Student: The target is a DUF982 domain-containing protein from the Rhizobium/Agrobacterium group: MSVVVTTSASWRAPVLIRIGFGSSEAVRSPSEALDYLVERWPREVGDHHKIALHKCLVATTGAIPVEVAREAFISAAIEAYVLA

The starting binder is: KKKKKKKKKKKKKKKKLLKKYRYLKKAIKKIKKGGSPSKEVLAELVEMAAELFDEMVEEGEDEDDAEDVISEEDWKEVVKGIVDLLKAYRKSQQ

Predicted complex (target, then binder):
């Protein structure tokens, strides 16, 4: 049985971010974080941005705990000044 | 002696890296044309892209000729392609 690529694994607590002038948004999983990191991130070049992309991607395979990806995502959010 | 051995090993790693990158690009393009990726295929693409990143980080630490290696932008474009496929898969399950 292959490892299931599941987008349903959620963080114990969401990460709140604000991009631009919009409302705060809750990010609840590594899969959801990838959507933001790829499509909506205000700074696409940075050490923490690429680390977060990697960790969130790896977490979708189940190879690392989702909470490890959460920590990496928070670091990228701080780097990009989007942590709410 | 050490320098020569390290250079040869690094060149072999670069070839493997480029092969994996080209395979990923081709597979993503083919699946986008076909329109219905299976969950197993998506898992394989994600795993390969994650491995590619690890190998790129190892190659980029001491190297000035990164132009011959996959750029960060190239990898991000692969990731974007995979994310697009994941979104399409999730929509097909609704």
């Amino acid at each position: 049985m292959s490892v299931v690529v599941t987008t349903s694994a959620s963080w114990r607590a969401p990460v709140l971010i604000r991009i631009g002038f919009g409302s705060s948004e809750a990010v609840r999983s590594p899969s959801e974080a990838l959507d933001y990191l790829v499509e909506r991130w205000p700074r696409e070049v940075g050490d923490h941005h690429k680390i977060a992309l990697h960790k969130c991607l790896v977490a979708t395979t189940g190879a690392i705990p989702v909470e490890v990806a959460r920590e990496a995502f928070i670091s990228a959010a701080i780097e990009a000044y989007v942590l709410a | 002696k050490k320098k020569k051995k390290k250079k040869k090993k690094k060149k072999k790693k670069k070839k493997k890296l480029l092969k994996k990158y080209r395979y990923l690009k081709k597979a993503i393009k083919k699946i986008k044309k076909g329109g219905s990726p299976s969950k197993e295929v998506l898992a394989e693409l994600v795993e390969m892209a994650a491995e590619l990143f690890d190998e790129m980080v190892e190659e980029g630490e001491d190297e000035d000729d990164a132009e011959d290696v996959i750029s960060e932008e190239d990898w991000k474009e692969v990731v974007k392609g995979i994310v697009d496929l994941l979104k399409a898969y999730r929509k097909s399950q609704q």

Tutor: All structures and binding effects here are computed, and only experiments could confirm them.

Student: The first round is E40S+V46K+E72D. What do the old residues touch?

Tutor: Binder E40 has no lasting contact, V46 rests on target L57 and T61, and E72 forms a salt bridge with target K50. The set is predicted to be tolerated, with no gain, so the starting design stays. K46 keeps valine's partners and hydrogen-bonds to target T60, while D72 preserves the charge and the bridge.

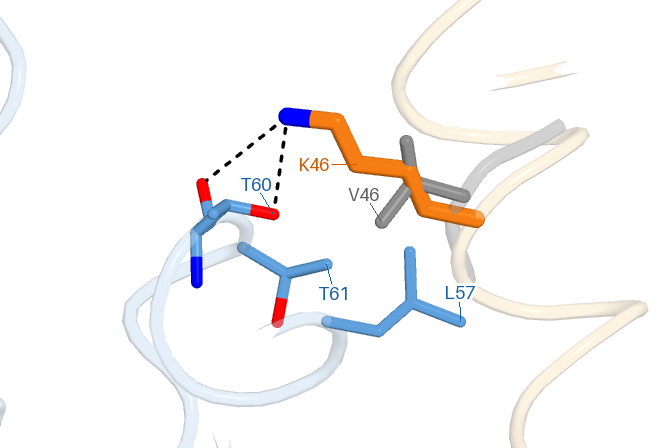
V46K beside target L57, T60 and T61, with the old side chain gray, the new one orange and target residues blue. Throughout, dashed lines are the polar contacts of just the one model drawn; a bond that most other predictions lack is treated as absent in the text.

Student: What about V46L+L86W?

Tutor: Besides V46 in binder helix 2, this changes L86 in helix 3, which touches target V5. The prediction is damaging, and the pair is dropped. No reliable binding arrangement emerges. Both side chains grow, so crowding is possible, but neither can be singled out.

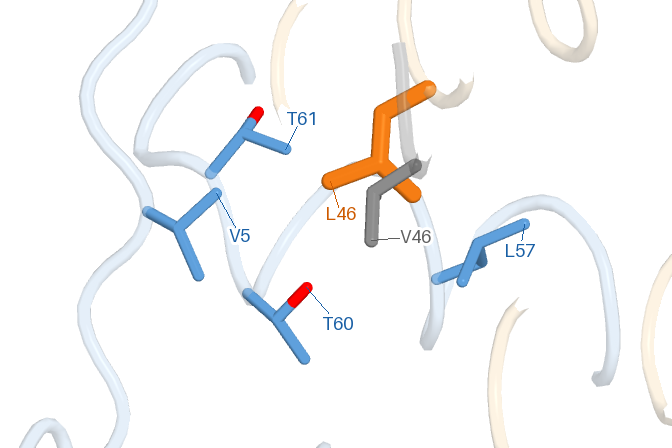
V46L with target V5, L57, T60 and T61.

Student: And K76G+L86Y+R90K?

Tutor: Binder K76 hydrogen-bonds to target H49 and the E44 backbone and touches L53. L86 meets target V5, while R90 hydrogen-bonds to target S31 and pairs with D35. This too is predicted to be damaging, again without a trustworthy placement. Glycine removes a contacting side chain and tends to weaken helices, which may contribute.

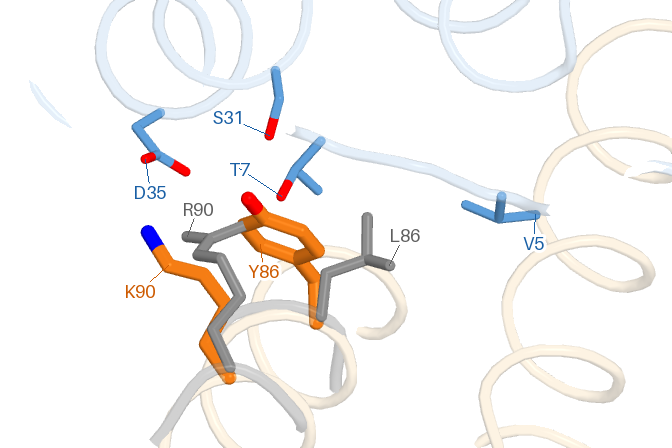
R90K and L86Y, overlaid on the earlier pose, near target V5, T7, S31 and D35.

Student: What does F53H do alone?

Tutor: F53, in binder helix 2, lies against target K50 and H54. The edit is predicted to be damaging, so we keep the starting design. Histidine retains only K50, and binder E72 loses its salt bridge. The smaller, more polar ring probably covers this patch less well.

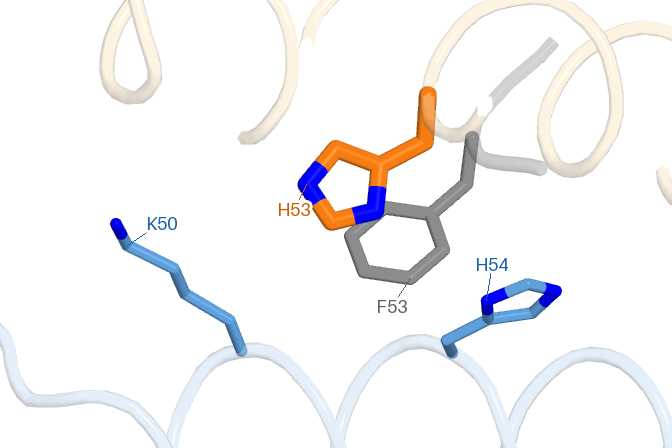
F53H beside target K50 and H54.

Student: Next is K76R, at the lysine reaching target E44, H49 and L53.

Tutor: It is predicted to be advantageous and becomes the best design so far. Arginine trades those partners for target V38. Meanwhile binder F53 gains target I51, E72 gains V45, and W75 hydrogen-bonds to the K50 backbone. Some polar links disappear, so the benefit may come from a better overall seating.

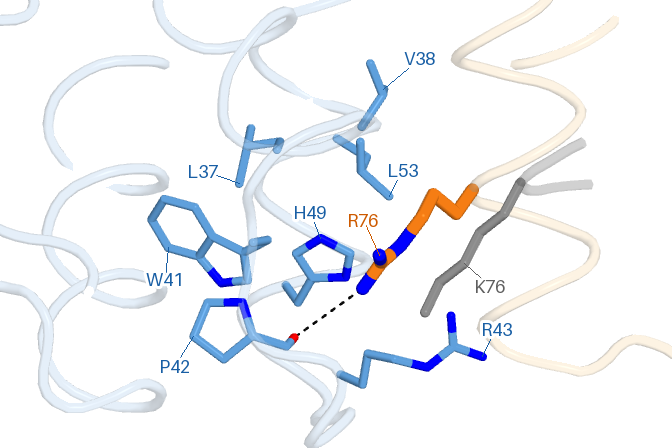
R76 replacing K76 among target V38, W41, R43, H49 and L53.

Student: What happens with A43L+R90K on that design?

Tutor: Binder A43 makes no regular contact, and R90 hydrogen-bonds to target S31. The pair is predicted to be advantageous and is carried forward. L43 reaches target V5 and T61, whereas K90 only grazes S8. Added nonpolar burial by leucine is a plausible reason, though the edits are not separated.

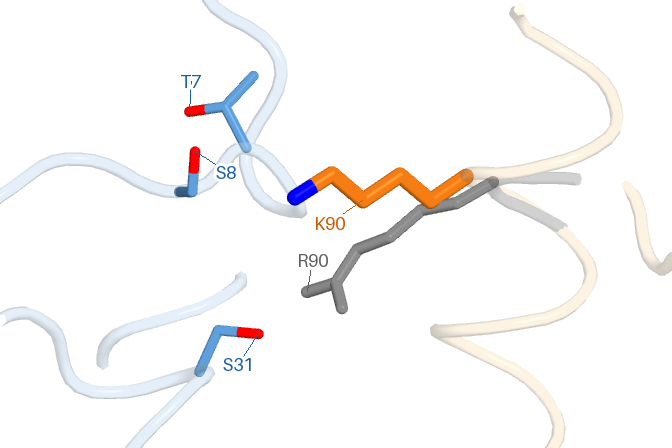
R90K near target T7, S8 and S31.

Student: How about F53L+E72D+L86F?

Tutor: Binder F53 now covers target K50, I51 and H54. E72 touches target V45 and K50 and hydrogen-bonds to H49, while L86 skims L57 and T60. The combination is predicted to be severely damaging. L53 on the binder misses target I51, D72 has only a K50 salt bridge, and F86 makes glancing contacts. Binder W75 also loses its hold on target L53 and H54, suggesting a wider disruption.

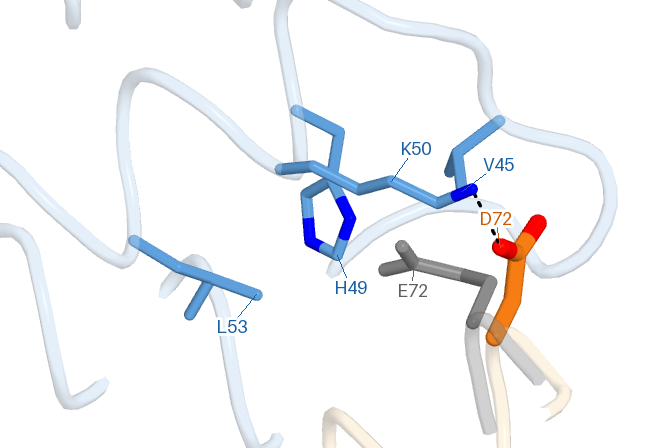
E72D with target V45, H49, K50 and L53.

Student: Then W75I?

Tutor: W75, in binder helix 3, spreads over target K50, L53 and H54 and hydrogen-bonds to the K50 backbone. Replacing it is predicted to be highly damaging. Isoleucine touches only K50, and binder F53 slips off target K50 and I51. Tryptophan's broad ring and NH donor likely anchor this region, and isoleucine offers neither.

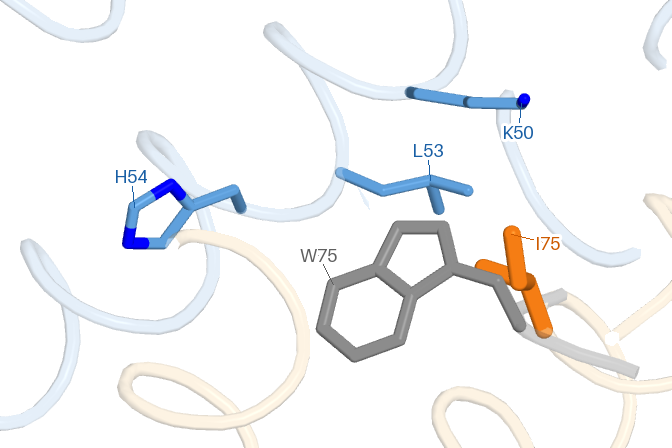
W75I against target K50, L53 and H54.

Student: What about V83M?

Tutor: Binder V83 sits on target L34. Methionine is predicted to be damaging, so valine stays. M83 adds target V38, but binder V79 loses that same residue and K80 stops packing against target E39. The longer chain seems to displace its neighbors.

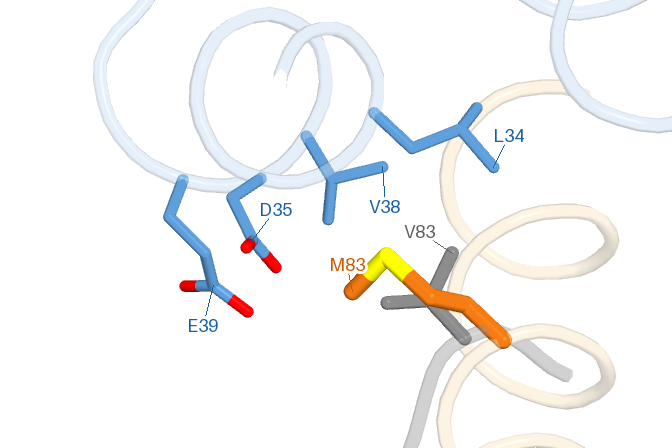
V83M near target L34, D35, V38 and E39.

Student: And A27K+V57M?

Tutor: Neither A27 in binder helix 1 nor V57 in helix 2 consistently touches the target. The pair is predicted to be advantageous and joins the best design so far. The new side chains also lack steady contacts, although binder R76 gains target L53. The contacts do not really explain this gain.

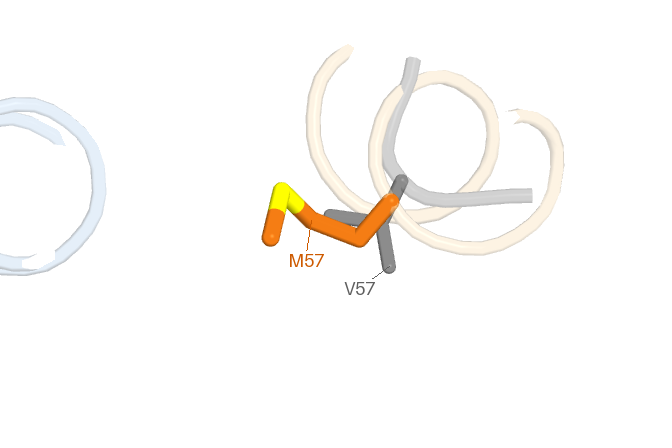
V57M, with no target residue close enough to show.

Student: What comes of R76A+V79M+I82M?

Tutor: Binder R76 hydrogen-bonds to the target's V38 backbone and touches H49 and L53. V79 nestles against target V38, L53 and L57, and I82 against L57. The predicted effect is strongly damaging. A76 loses contact, M79 misses V38, and M82 keeps L57. Binder W75 loses its backbone hydrogen bond too, so helix 3 probably seats less well.

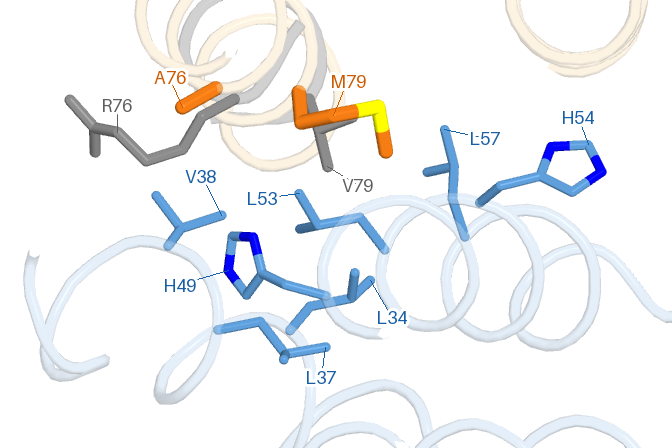
V79M and R76A among target V38, H49, L53 and L57.

Student: What about K39P+F53H?

Tutor: Binder K39 has no stable partner at this stage, and F53 covers target K50, I51 and H54. Together the edits are predicted to be very damaging. P39 brushes target T61, H53 keeps only K50, and hydrogen bonds from binder E72 and W75 vanish. The histidine's earlier result makes it the likelier cause.

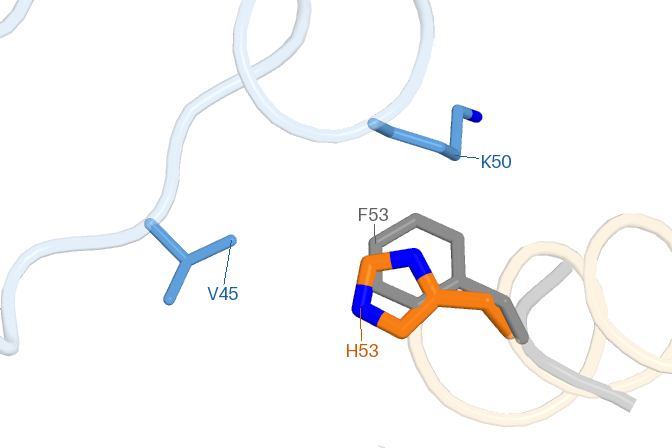
F53H near target V45 and K50, with the old binder overlaid on the new pose.

Student: And L43F+E72L?

Tutor: Binder L43 touches target T61, while E72 meets V45 and K50 and hydrogen-bonds to H49. This is predicted to be tolerated, leaving the best design so far unchanged. F43 keeps T61, and L72 lies against V45, H49 and K50. Nonpolar packing may compensate for the missing hydrogen bond.

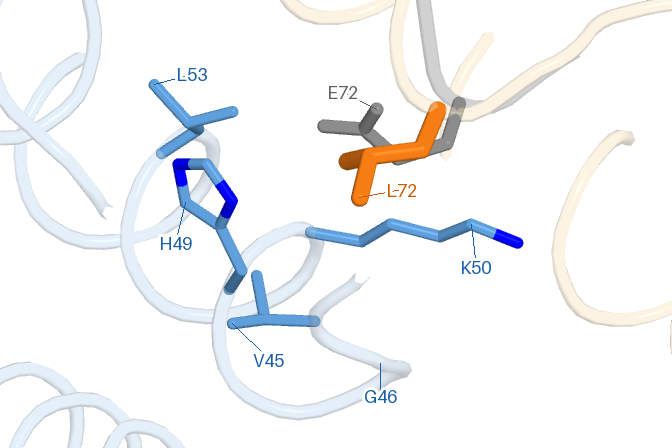
E72L beside target V45, H49 and K50.

Student: How does F53H+E63G fare?

Tutor: Binder F53 has the same partners, and E63 is a loop residue without steady target contact. A heavily damaging effect is predicted. H53 hydrogen-bonds to target H54 but gives up K50 and I51, and G63 remains out of contact. The bond apparently cannot offset the lost packing, though a more flexible loop could also matter.

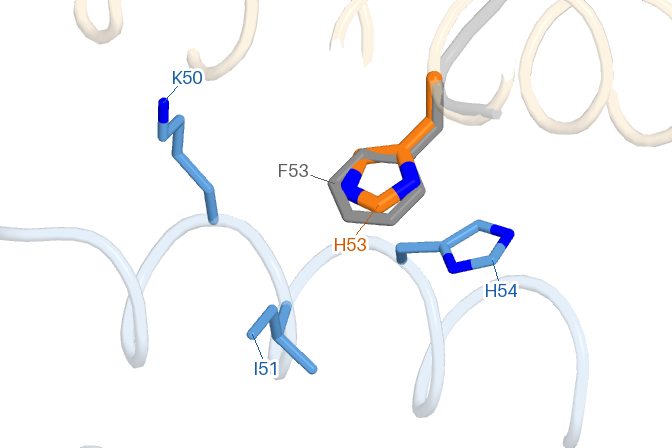
F53H with target K50, I51 and H54.

Student: What if K39P comes alone?

Tutor: Binder K39 still lacks a regular partner. Proline is predicted to be tolerated, but brings no gain and is not kept. It just grazes target V5. This points to F53H as the main problem when the two were combined.

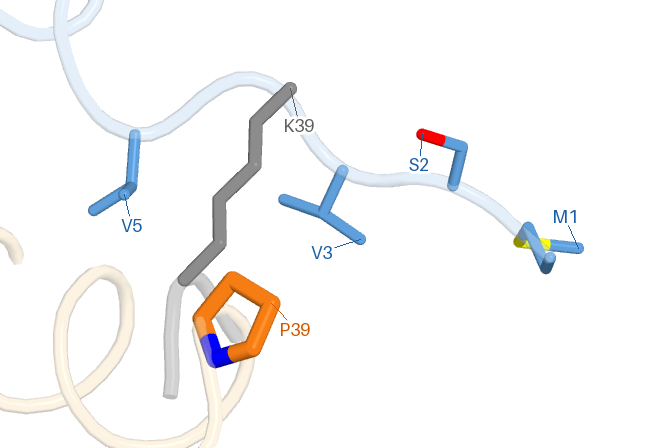
K39P near target M1, S2, V3 and V5.

Student: Next, F53Y+E72D+V79N?

Tutor: Binder F53 covers target K50, I51 and H54, E72 reaches V45, H49 and K50, and V79 meets V38, L53 and L57. The set is predicted to be severely damaging. Y53 hydrogen-bonds to the target's D47 backbone but loses I51, D72 keeps only V45, and N79 only L53. Placing a polar amide against nonpolar residues is plausibly costly, though all the edits shed contacts.

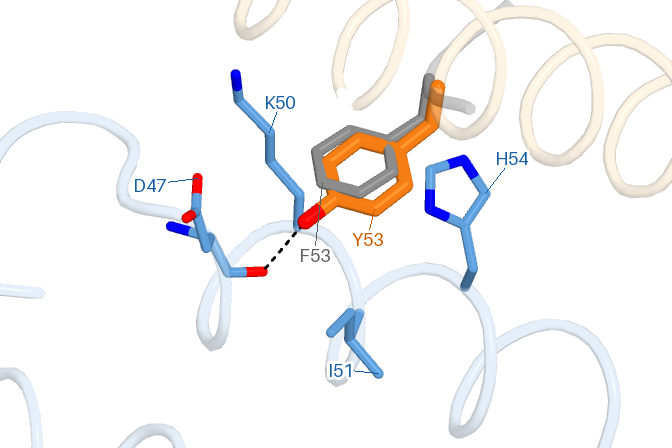
F53Y near target D47, K50, I51 and H54, with the old binder overlaid on the new pose.

Student: What about K7P+A50S+L86Q?

Tutor: Binder K7 is in a loop with no steady target contact. A50 lightly touches target H54 and V58, and L86 skims L57 and T60. These edits are predicted to be advantageous and give a new best design so far. S50 hydrogen-bonds to target H54. Q86 hydrogen-bonds to target T60 and the V5 backbone and rests on T6, while P7 stays out of contact. Turning marginal contacts into hydrogen bonds likely helps, but the credit is shared.

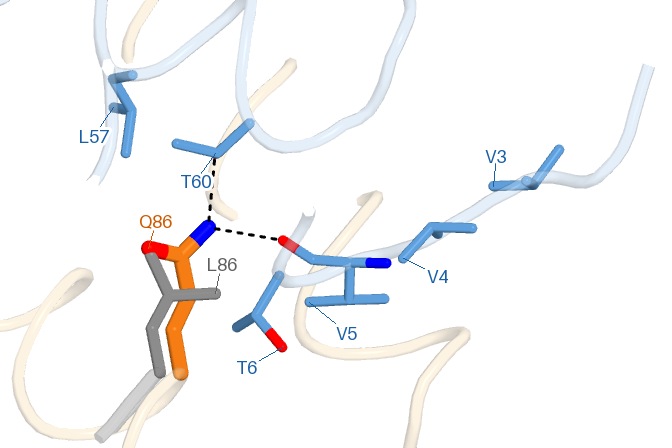
L86Q among target V5, T6, L57 and T60.

Student: And F53H+G60I+Y89W?

Tutor: Binder F53 still covers target K50, I51 and H54, G60 has no lasting contact, and Y89 touches V5. The set is predicted to be tolerated and is not adopted. H53 holds I51 and hydrogen-bonds to H54, I60 brushes target D47 and K50, and W89 keeps V5. Histidine retains I51 here, unlike before, so its cost seems to depend on its surroundings.

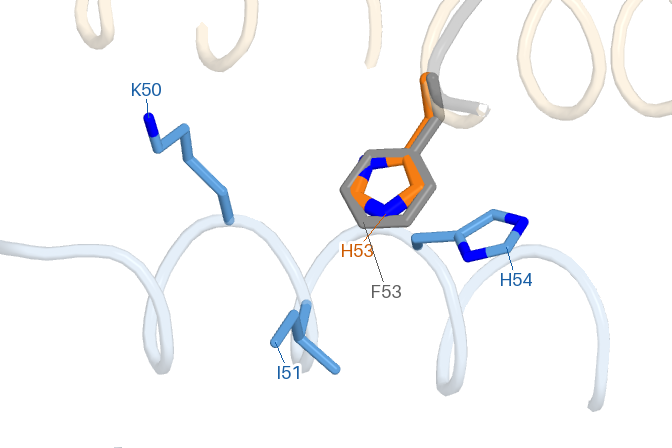
F53H next to target K50, I51 and H54.

Student: Which design comes out best overall?

Tutor: The one carrying K7P+A27K+A43L+A50S+V57M+K76R+L86Q+R90K. It is predicted to be far better than the start, with a confidently modelled interface: KKKKKKPKKKKKKKKKLLKKYRYLKKKIKKIKKGGSPSKEVLLELVEMASELFDEMMEEGEDEDDAEDVISEEDWREVVKGIVDLQKAYKKSQQ

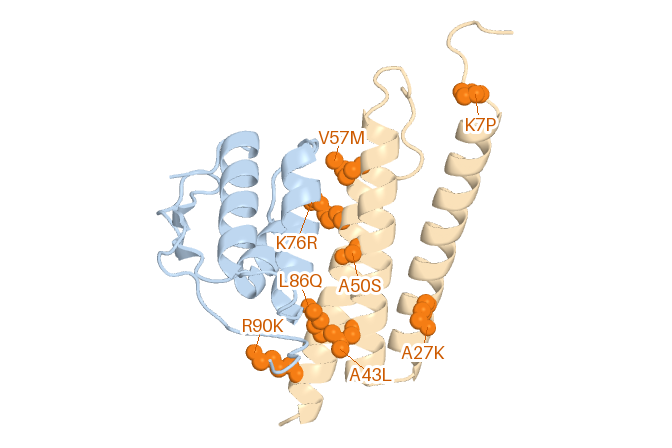
The final complex, with the target pale blue, the binder pale orange and changed side chains as orange spheres.

Student: What does this target want from a binder?

Tutor: The predictions favor large aromatic side chains on the target helix bearing K50, I51, L53 and H54, supplied by binder W75 and F53. Beside them, they favor compact nonpolar residues: binder V46, V79, I82 and V83 against target L34, L53, L57, V58 and T61. Arginine is preferred to lysine at binder position 76, near target V38.

Around the edges, the favored design covers target V5 with binder L43 and Y89, and offers hydrogen bonds from S50 to target H54 and from Q86 to target T60 and the V5 backbone. Binder K80 and K87 complement the target's acidic E39 and D35. Position 72 is more flexible, accepting leucine in one combination.

The predictions argue against isoleucine at 75, methionine at 83 and, in most settings, replacing F53. With less certainty, because those edits came in groups, they also disfavor stripping the side chain at 76, changing V79 and putting an aromatic ring at 86.